# Designing a minibinder against a bacterial DUF5615 domain-containing protein

Target sequence: MRFVLDEDVDAKAVGSLLRRRGHECWSIVEAGLGGSDDDEVAIYADDRGAVLITHDAEATRRRRRFTFGRHVFLRCHQLDAVALLERHLDELVRFVELRGVGVYEVARAGVSYRPPRWETD

Starting binder, 65 residues: GKKVPITVEHDGYTKTVEVEPKNTLKNKLAIAELFKFLDSLLESGIASDEEVDRNVKQLKEFLQQ

Predicted structure:
Amino acid sequence: MRFVLDEDVDAKAVGSLLRRRGHECWSIVEAGLGGSDDDEVAIYADDRGAVLITHDAEATRRRRRFTFGRHVFLRCHQLDAVALLERHLDELVRFVELRGVGVYEVARAGVSYRPPRWETD
Amino acid sequence: GKKVPITVEHDGYTKTVEVEPKNTLKNKLAIAELFKFLDSLLESGIASDEEVDRNVKQLKEFLQQ
Repeated sequence: MRFVLDEDVDAKAVGSLLRRRGHECWSIVEAGLGGSDDDEVAIYADDRGAVLITHDAEATRRRRRFTFGRHVFLRCHQLDAVALLERHLDELVRFVELRGVGVYEVARAGVSYRPPRWETD
Repeated sequence: GKKVPITVEHDGYTKTVEVEPKNTLKNKLAIAELFKFLDSLLESGIASDEEVDRNVKQLKEFLQQ
């Protein structure tokens, strides 16, 4: 699976984990998009067929209404991201493959999915 | 392809962008400008959550063409 790491994600630690698990990943900074607005970052990841990973709760709430692709929220402190993903990454990948477009939250208890807000018909 | 204008109108406020069939990146960027416009109407209290969600649904359905 392909992942793009938002600026608030530890690109070295999280990136190393994802690559060891057989996934492709890069940071928004490596892409030359440091300082870009949240919409541009989301569109970039989606255009590349990648899942965006962030620690930003407000950006995550925005993606539920104004959705571009697949968006992962890591509900943890930045220093805990690797441990959290080591625990839940396989489940996260299965959820993304099953559900597709929308928001995924990774928390201590597990993975949850929220469809785009406008799909509640 | 030809350029197609998309206009969102609410309570006298309007925003227009241009999209091109088959240019998915340009279209996503154009739709994002309409999303920013809708968000500003929501934040200012001019539009309700339901009105914004309805417009987003219509825009996403257009983008999927």

All structures and changes in binding described here were computed by a model that scores predicted interfaces, and none was measured.

## Mutant 1

The binder swaps D39->M/D53->W/K57->M replaced D39, paired with target R62 and touching F66; D53, paired with target R65 and R117; and K57, lying against target W118. The mutant scored far below the starting design, which remained the incumbent. No reliable binding geometry emerged, perhaps because both acids facing the arginines were gone.

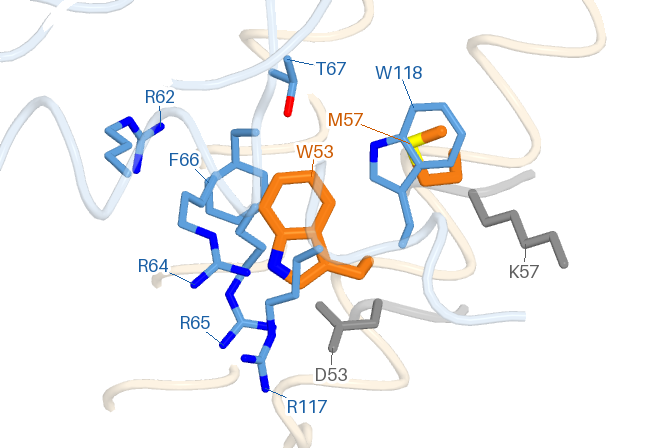
D53->W/K57->M overlaid on the earlier pose near target R65, R117 and W118, with old side chains gray, new ones orange and target residues blue. Only one of the repeated predictions is pictured each time, with dashes for its possible hydrogen bonds; the text counts only contacts that most of the models share.

## Mutant 2

In L25->V/L29->K/D49->R/D53->Y, the first-helix leucines had touched target D47 and I43, respectively, and both second-helix aspartates had paired with target R65. The set was predicted to be very harmful. Its placement was uncertain, but an arginine facing R65 would plausibly turn attraction into repulsion.

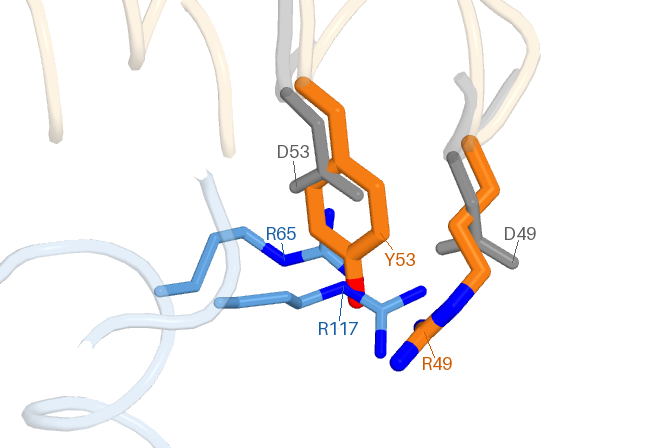
D53->Y/D49->R overlaid on the earlier pose beside target R65 and R117.

## Mutant 3

A32->K/F35->Y/D49->E/K57->E changed residues that met target D39 and F68 (A32), F66 and F68 (F35), R65 (D49) and W118 (K57). This mutant was far inferior by the score. The model could not place it reliably, leaving the responsible swap unknown.

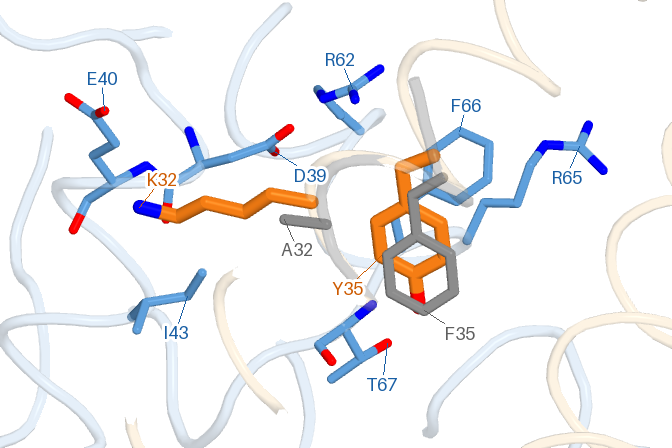
F35->Y/A32->K overlaid on the earlier pose near target D39, I43 and F66.

## Mutant 4

L29->E/F35->I/D39->E altered the first helix where it met target I43, the F66/F68 pair and R62, respectively. The combination was computed to be highly unfavorable. No dependable complex emerged; a charge beside I43 and a lost aromatic ring were both possible causes.

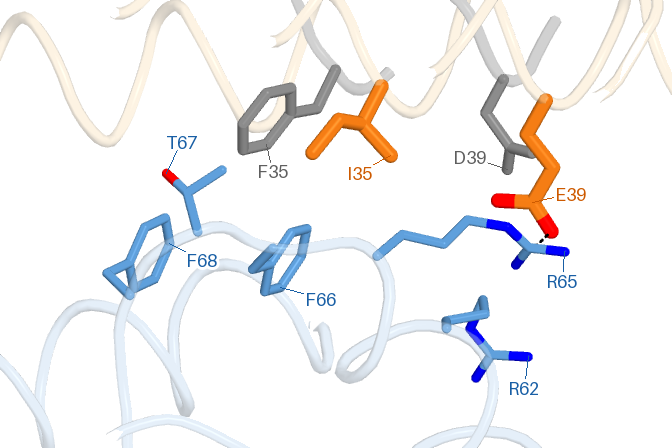
F35->I/D39->E near target R62, F66 and F68.

## Mutant 5

L29->F/K60->H replaced a leucine resting on target I43 and a lysine that touched target W118 and hydrogen-bonded to the T67 backbone. Expected to be a stronger binder, this mutant became the incumbent. F29 reached target E40 as well as I43, while H60 kept the lysine's interactions and also nestled against T67. Either ring may have improved the fit.

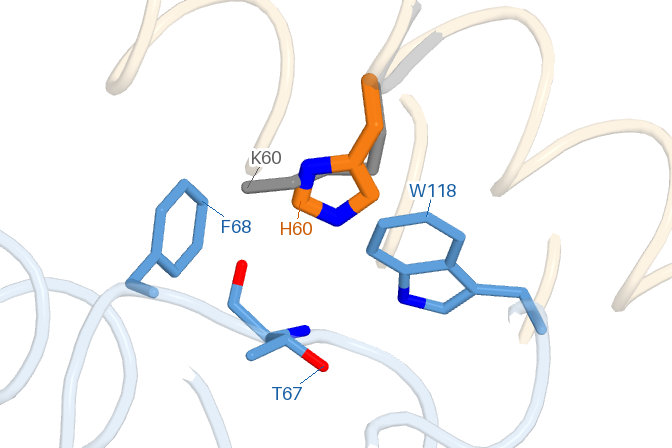
K60->H beside target T67, F68 and W118.

## Mutant 6

Before F35->I/H60->Y, binder F35 lay against target F66 and F68, and H60 against target T67 and W118. The pair scored far below the incumbent. I35 retained only F66, Y60 kept the T67 hydrogen bond but shifted toward F68, and binder D49 lost a backbone hydrogen bond with target R65. Isoleucine probably covered the phenylalanines less well, though tyrosine could share the blame.

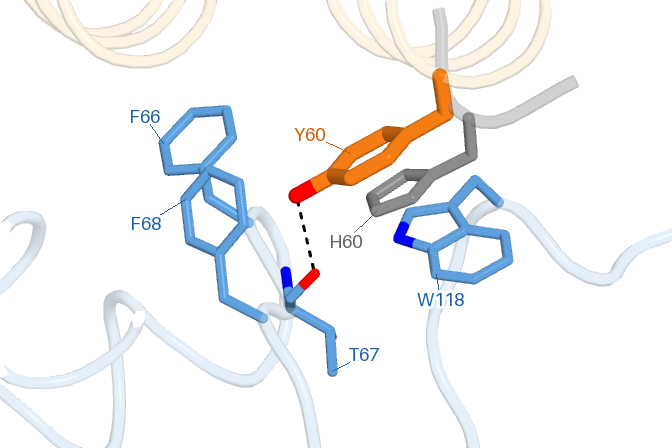
H60->Y among target T67, F68 and W118.

## Mutant 7

D39->E/D49->H/D53->L changed the binder aspartates that paired with target R62, R65 and R117. A much weaker binder was expected. Its position on the target was unresolved, and removing the acids around R65 was a likely contributor.

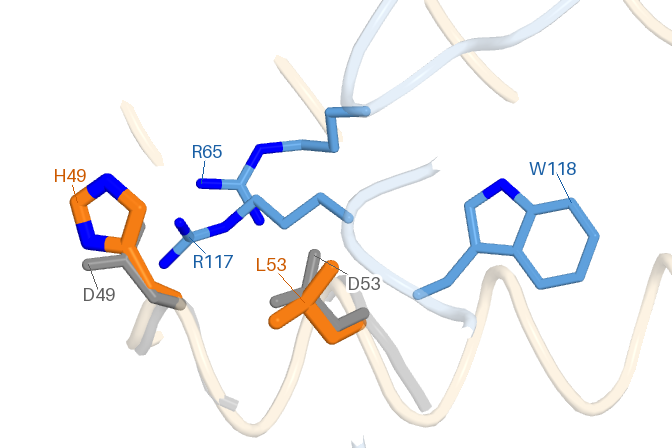
D53->L/D49->H overlaid on the earlier pose near target R65, R117 and W118.

## Mutant 8

L25->Y/F29->H/K36->R involved first-helix residues that touched target D47 (L25), touched E40 and I43 (F29), and formed salt bridges with D37 and D39 (K36). The mutant was superior by the score and took over as incumbent. Y25 added target I43, H29 preserved the existing contacts, and R36 paired only with target D39. Wider coverage of I43 may have helped, but no swap was isolated.

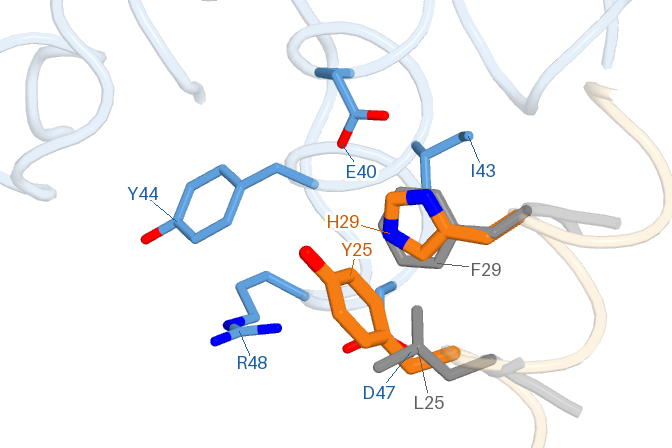
L25->Y/F29->H near target E40, I43 and D47.

## Mutant 9

H60->V alone replaced a histidine that, in this incumbent, rested on target W118. The swap was predicted to be very harmful. Valine touched both W118 and F68, but binder K28 lost target D46 and F68, and Y25 lost I43, while other first-helix contacts formed. The short, branched side chain may have reseated the whole binder less favorably.

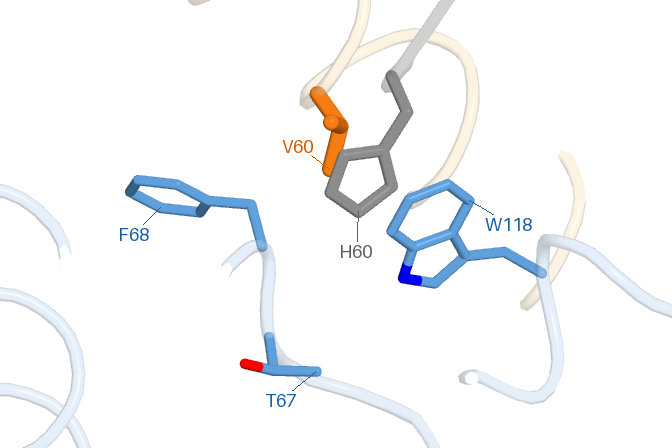
H60->V beside target F68 and W118.

## Mutant 10

F35->L/D39->M/K57->R changed the binder's contacts with target F66 and F68 (F35), R62 and F66 (D39), and W118 (K57). The result scored far below the incumbent. L35 lost F68, M39 brushed R65 instead of pairing with R62, and R57 stayed on W118. Binder V52 also left F66, and D53 and V56 left W118. Losing the ring and the salt bridge plausibly loosened both helices' grip.

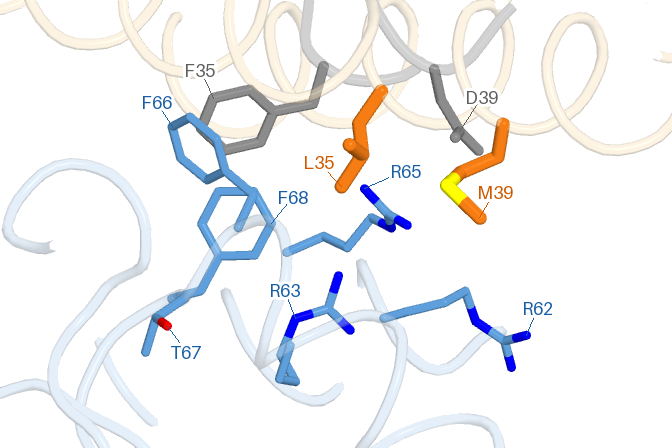
F35->L/D39->M near target R62, R65, F66 and F68.

## Mutant 11

D53->I removed a second-helix acid that paired with target R65 and R117 and touched W118. This single swap was computed to be strongly unfavorable. Isoleucine still touched R117 and W118 but could form no salt bridges, and the first helix's contacts shifted. The position apparently needed charge, consistent with the earlier mutants carrying tryptophan, tyrosine or leucine there.

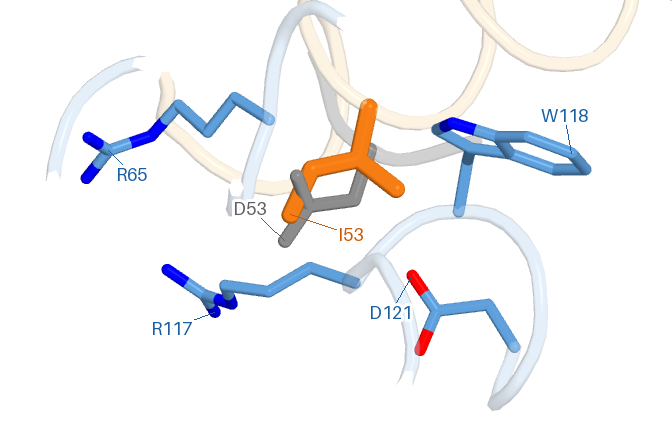
D53->I facing target R65, R117 and W118.

## Mutant 12

F35->Y added a hydroxyl to the binder ring lying against target F66 and F68. It was predicted to be helpful, and the mutant became the incumbent. Tyrosine kept both partners, and binder H60 gained target V101. These contacts did not clearly explain the gain, but the result suggested that mutant 3 had suffered from its other swaps.

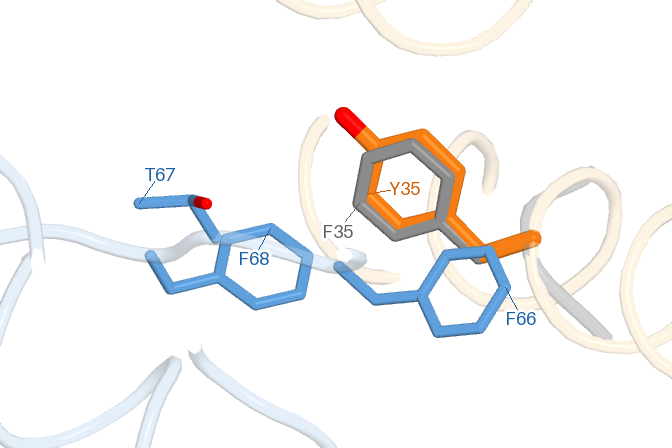
F35->Y against target F66 and F68.

## Mutant 13

Y25->L/V56->A shrank binder residues touching target I43 and D47 (Y25) and F66 and W118 (V56). The mutant scored about level with the incumbent, which stayed. L25 lost I43 and A56 lost W118, while binder L38 reached target F66 and V52 reached R65, possibly compensating.

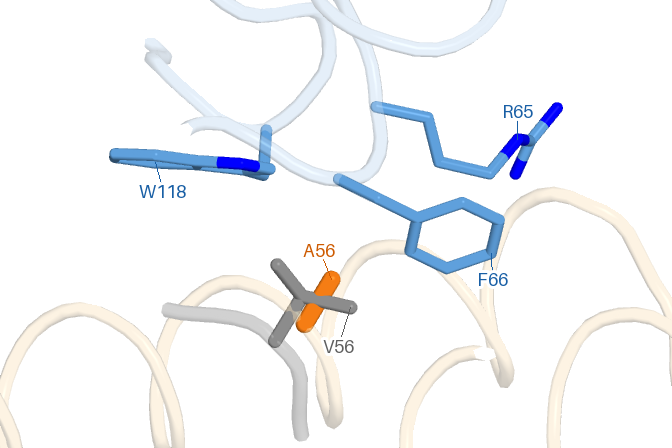
V56->A, from the double mutant, near target F66 and W118.

## Mutant 14

V56->A by itself trimmed the valine contacting target F66 and W118. It was predicted to be harmless, though no improvement, and was not kept. Alanine again retained only F66, and binder L63 gained target F68. Together, the two mutants suggested that neither valine's bulk at 56 nor tyrosine at 25 was essential.

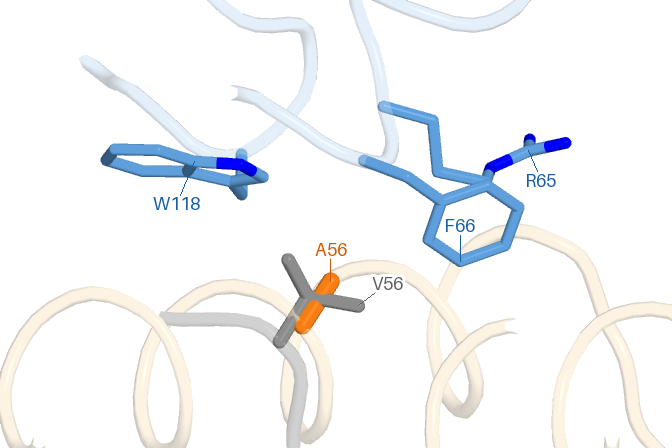
V56->A alone, near target R65, F66 and W118.

## Mutant 15

Y35->E/R36->K/D49->E/H60->Y replaced the binder's partners for target F66 and F68, D39, R65, and V101 and W118, in that order. By the score, the mutant was greatly inferior. No trustworthy arrangement was found. Putting a charge against the phenylalanines was a likely cost, though not separable from the other swaps.

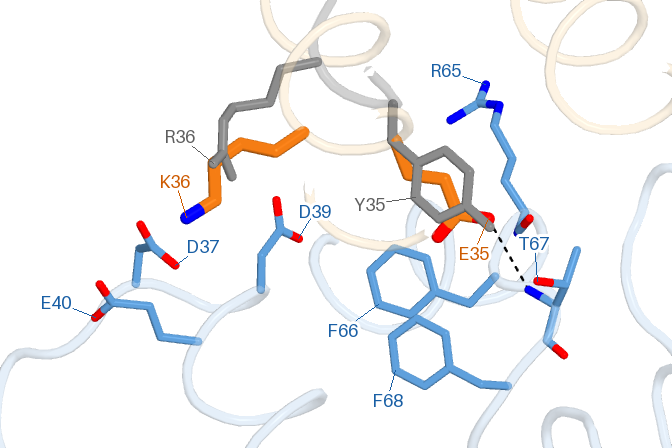
Y35->E/R36->K near target D37, D39, F66 and F68.

## Mutant 16

H10->V/N27->A/H29->F/A32->N combined swaps at binder H10 (first strand) and N27 (first helix), neither steadily touching the target, with swaps at H29, on target I43, and A32, on target F68. The mutant scored above the incumbent and replaced it. N32 hydrogen-bonded to target D39 and touched I43 and F68, while F29 added E40. Binder R36 regained target D37 but approached the like-charged R62. V10 and A27 still made no steady contact. Asparagine's mix of polar bonding and packing was a plausible, unisolated source of the gain.

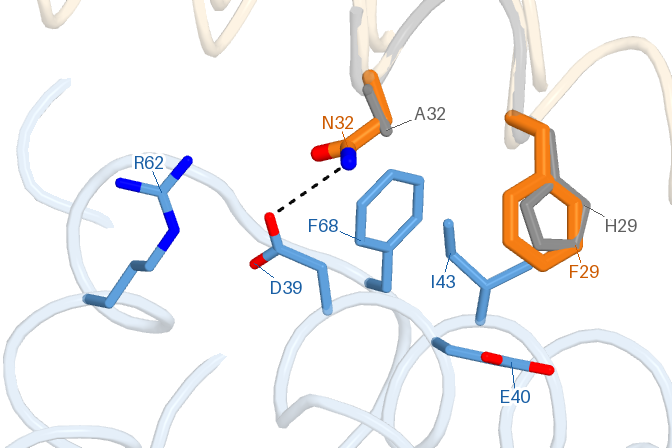
A32->N/H29->F near target D39, E40, I43 and F68.

## What the predictions favored

Mutant 16 was the best design overall, with a confidently modelled interface and a predicted affinity far above the start. It carried H10->V/L25->Y/N27->A/L29->F/A32->N/F35->Y/K36->R/K60->H.

Final sequence: GKKVPITVEVDGYTKTVEVEPKNTYKAKFAINELYRFLDSLLESGIASDEEVDRNVKQLHEFLQQ

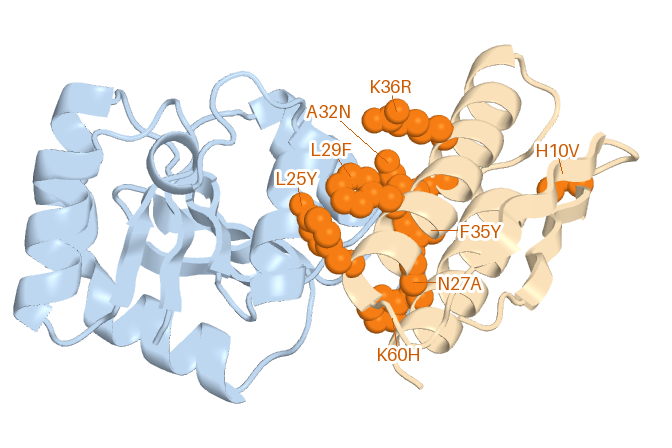
The final complex, with the target pale blue, the binder pale orange and side chains that differ from the start as orange spheres.

The predictions favored an aromatic ring at binder position 35, preferably tyrosine, against target F66 and F68. Around target I43, the best design placed tyrosine at 25, phenylalanine at 29 and asparagine at 32, although leucine at 25 was tolerated. Histidine at 60 suited target W118, while position 56 accepted valine or alanine.

Complementary charges surrounded this packing. Binder K28 faced target D46 and D47, and R36 faced target D37 and D39. Binder aspartates at 39, 49 and 53 met target R62 and R65, with the clearest evidence at 53. Even glutamate at 39 or 49 appeared only in low-scoring mutants, always alongside other swaps.

The predictions argued against trading those aspartates for hydrophobic or positive side chains, giving up the ring at 35, or placing valine at 60.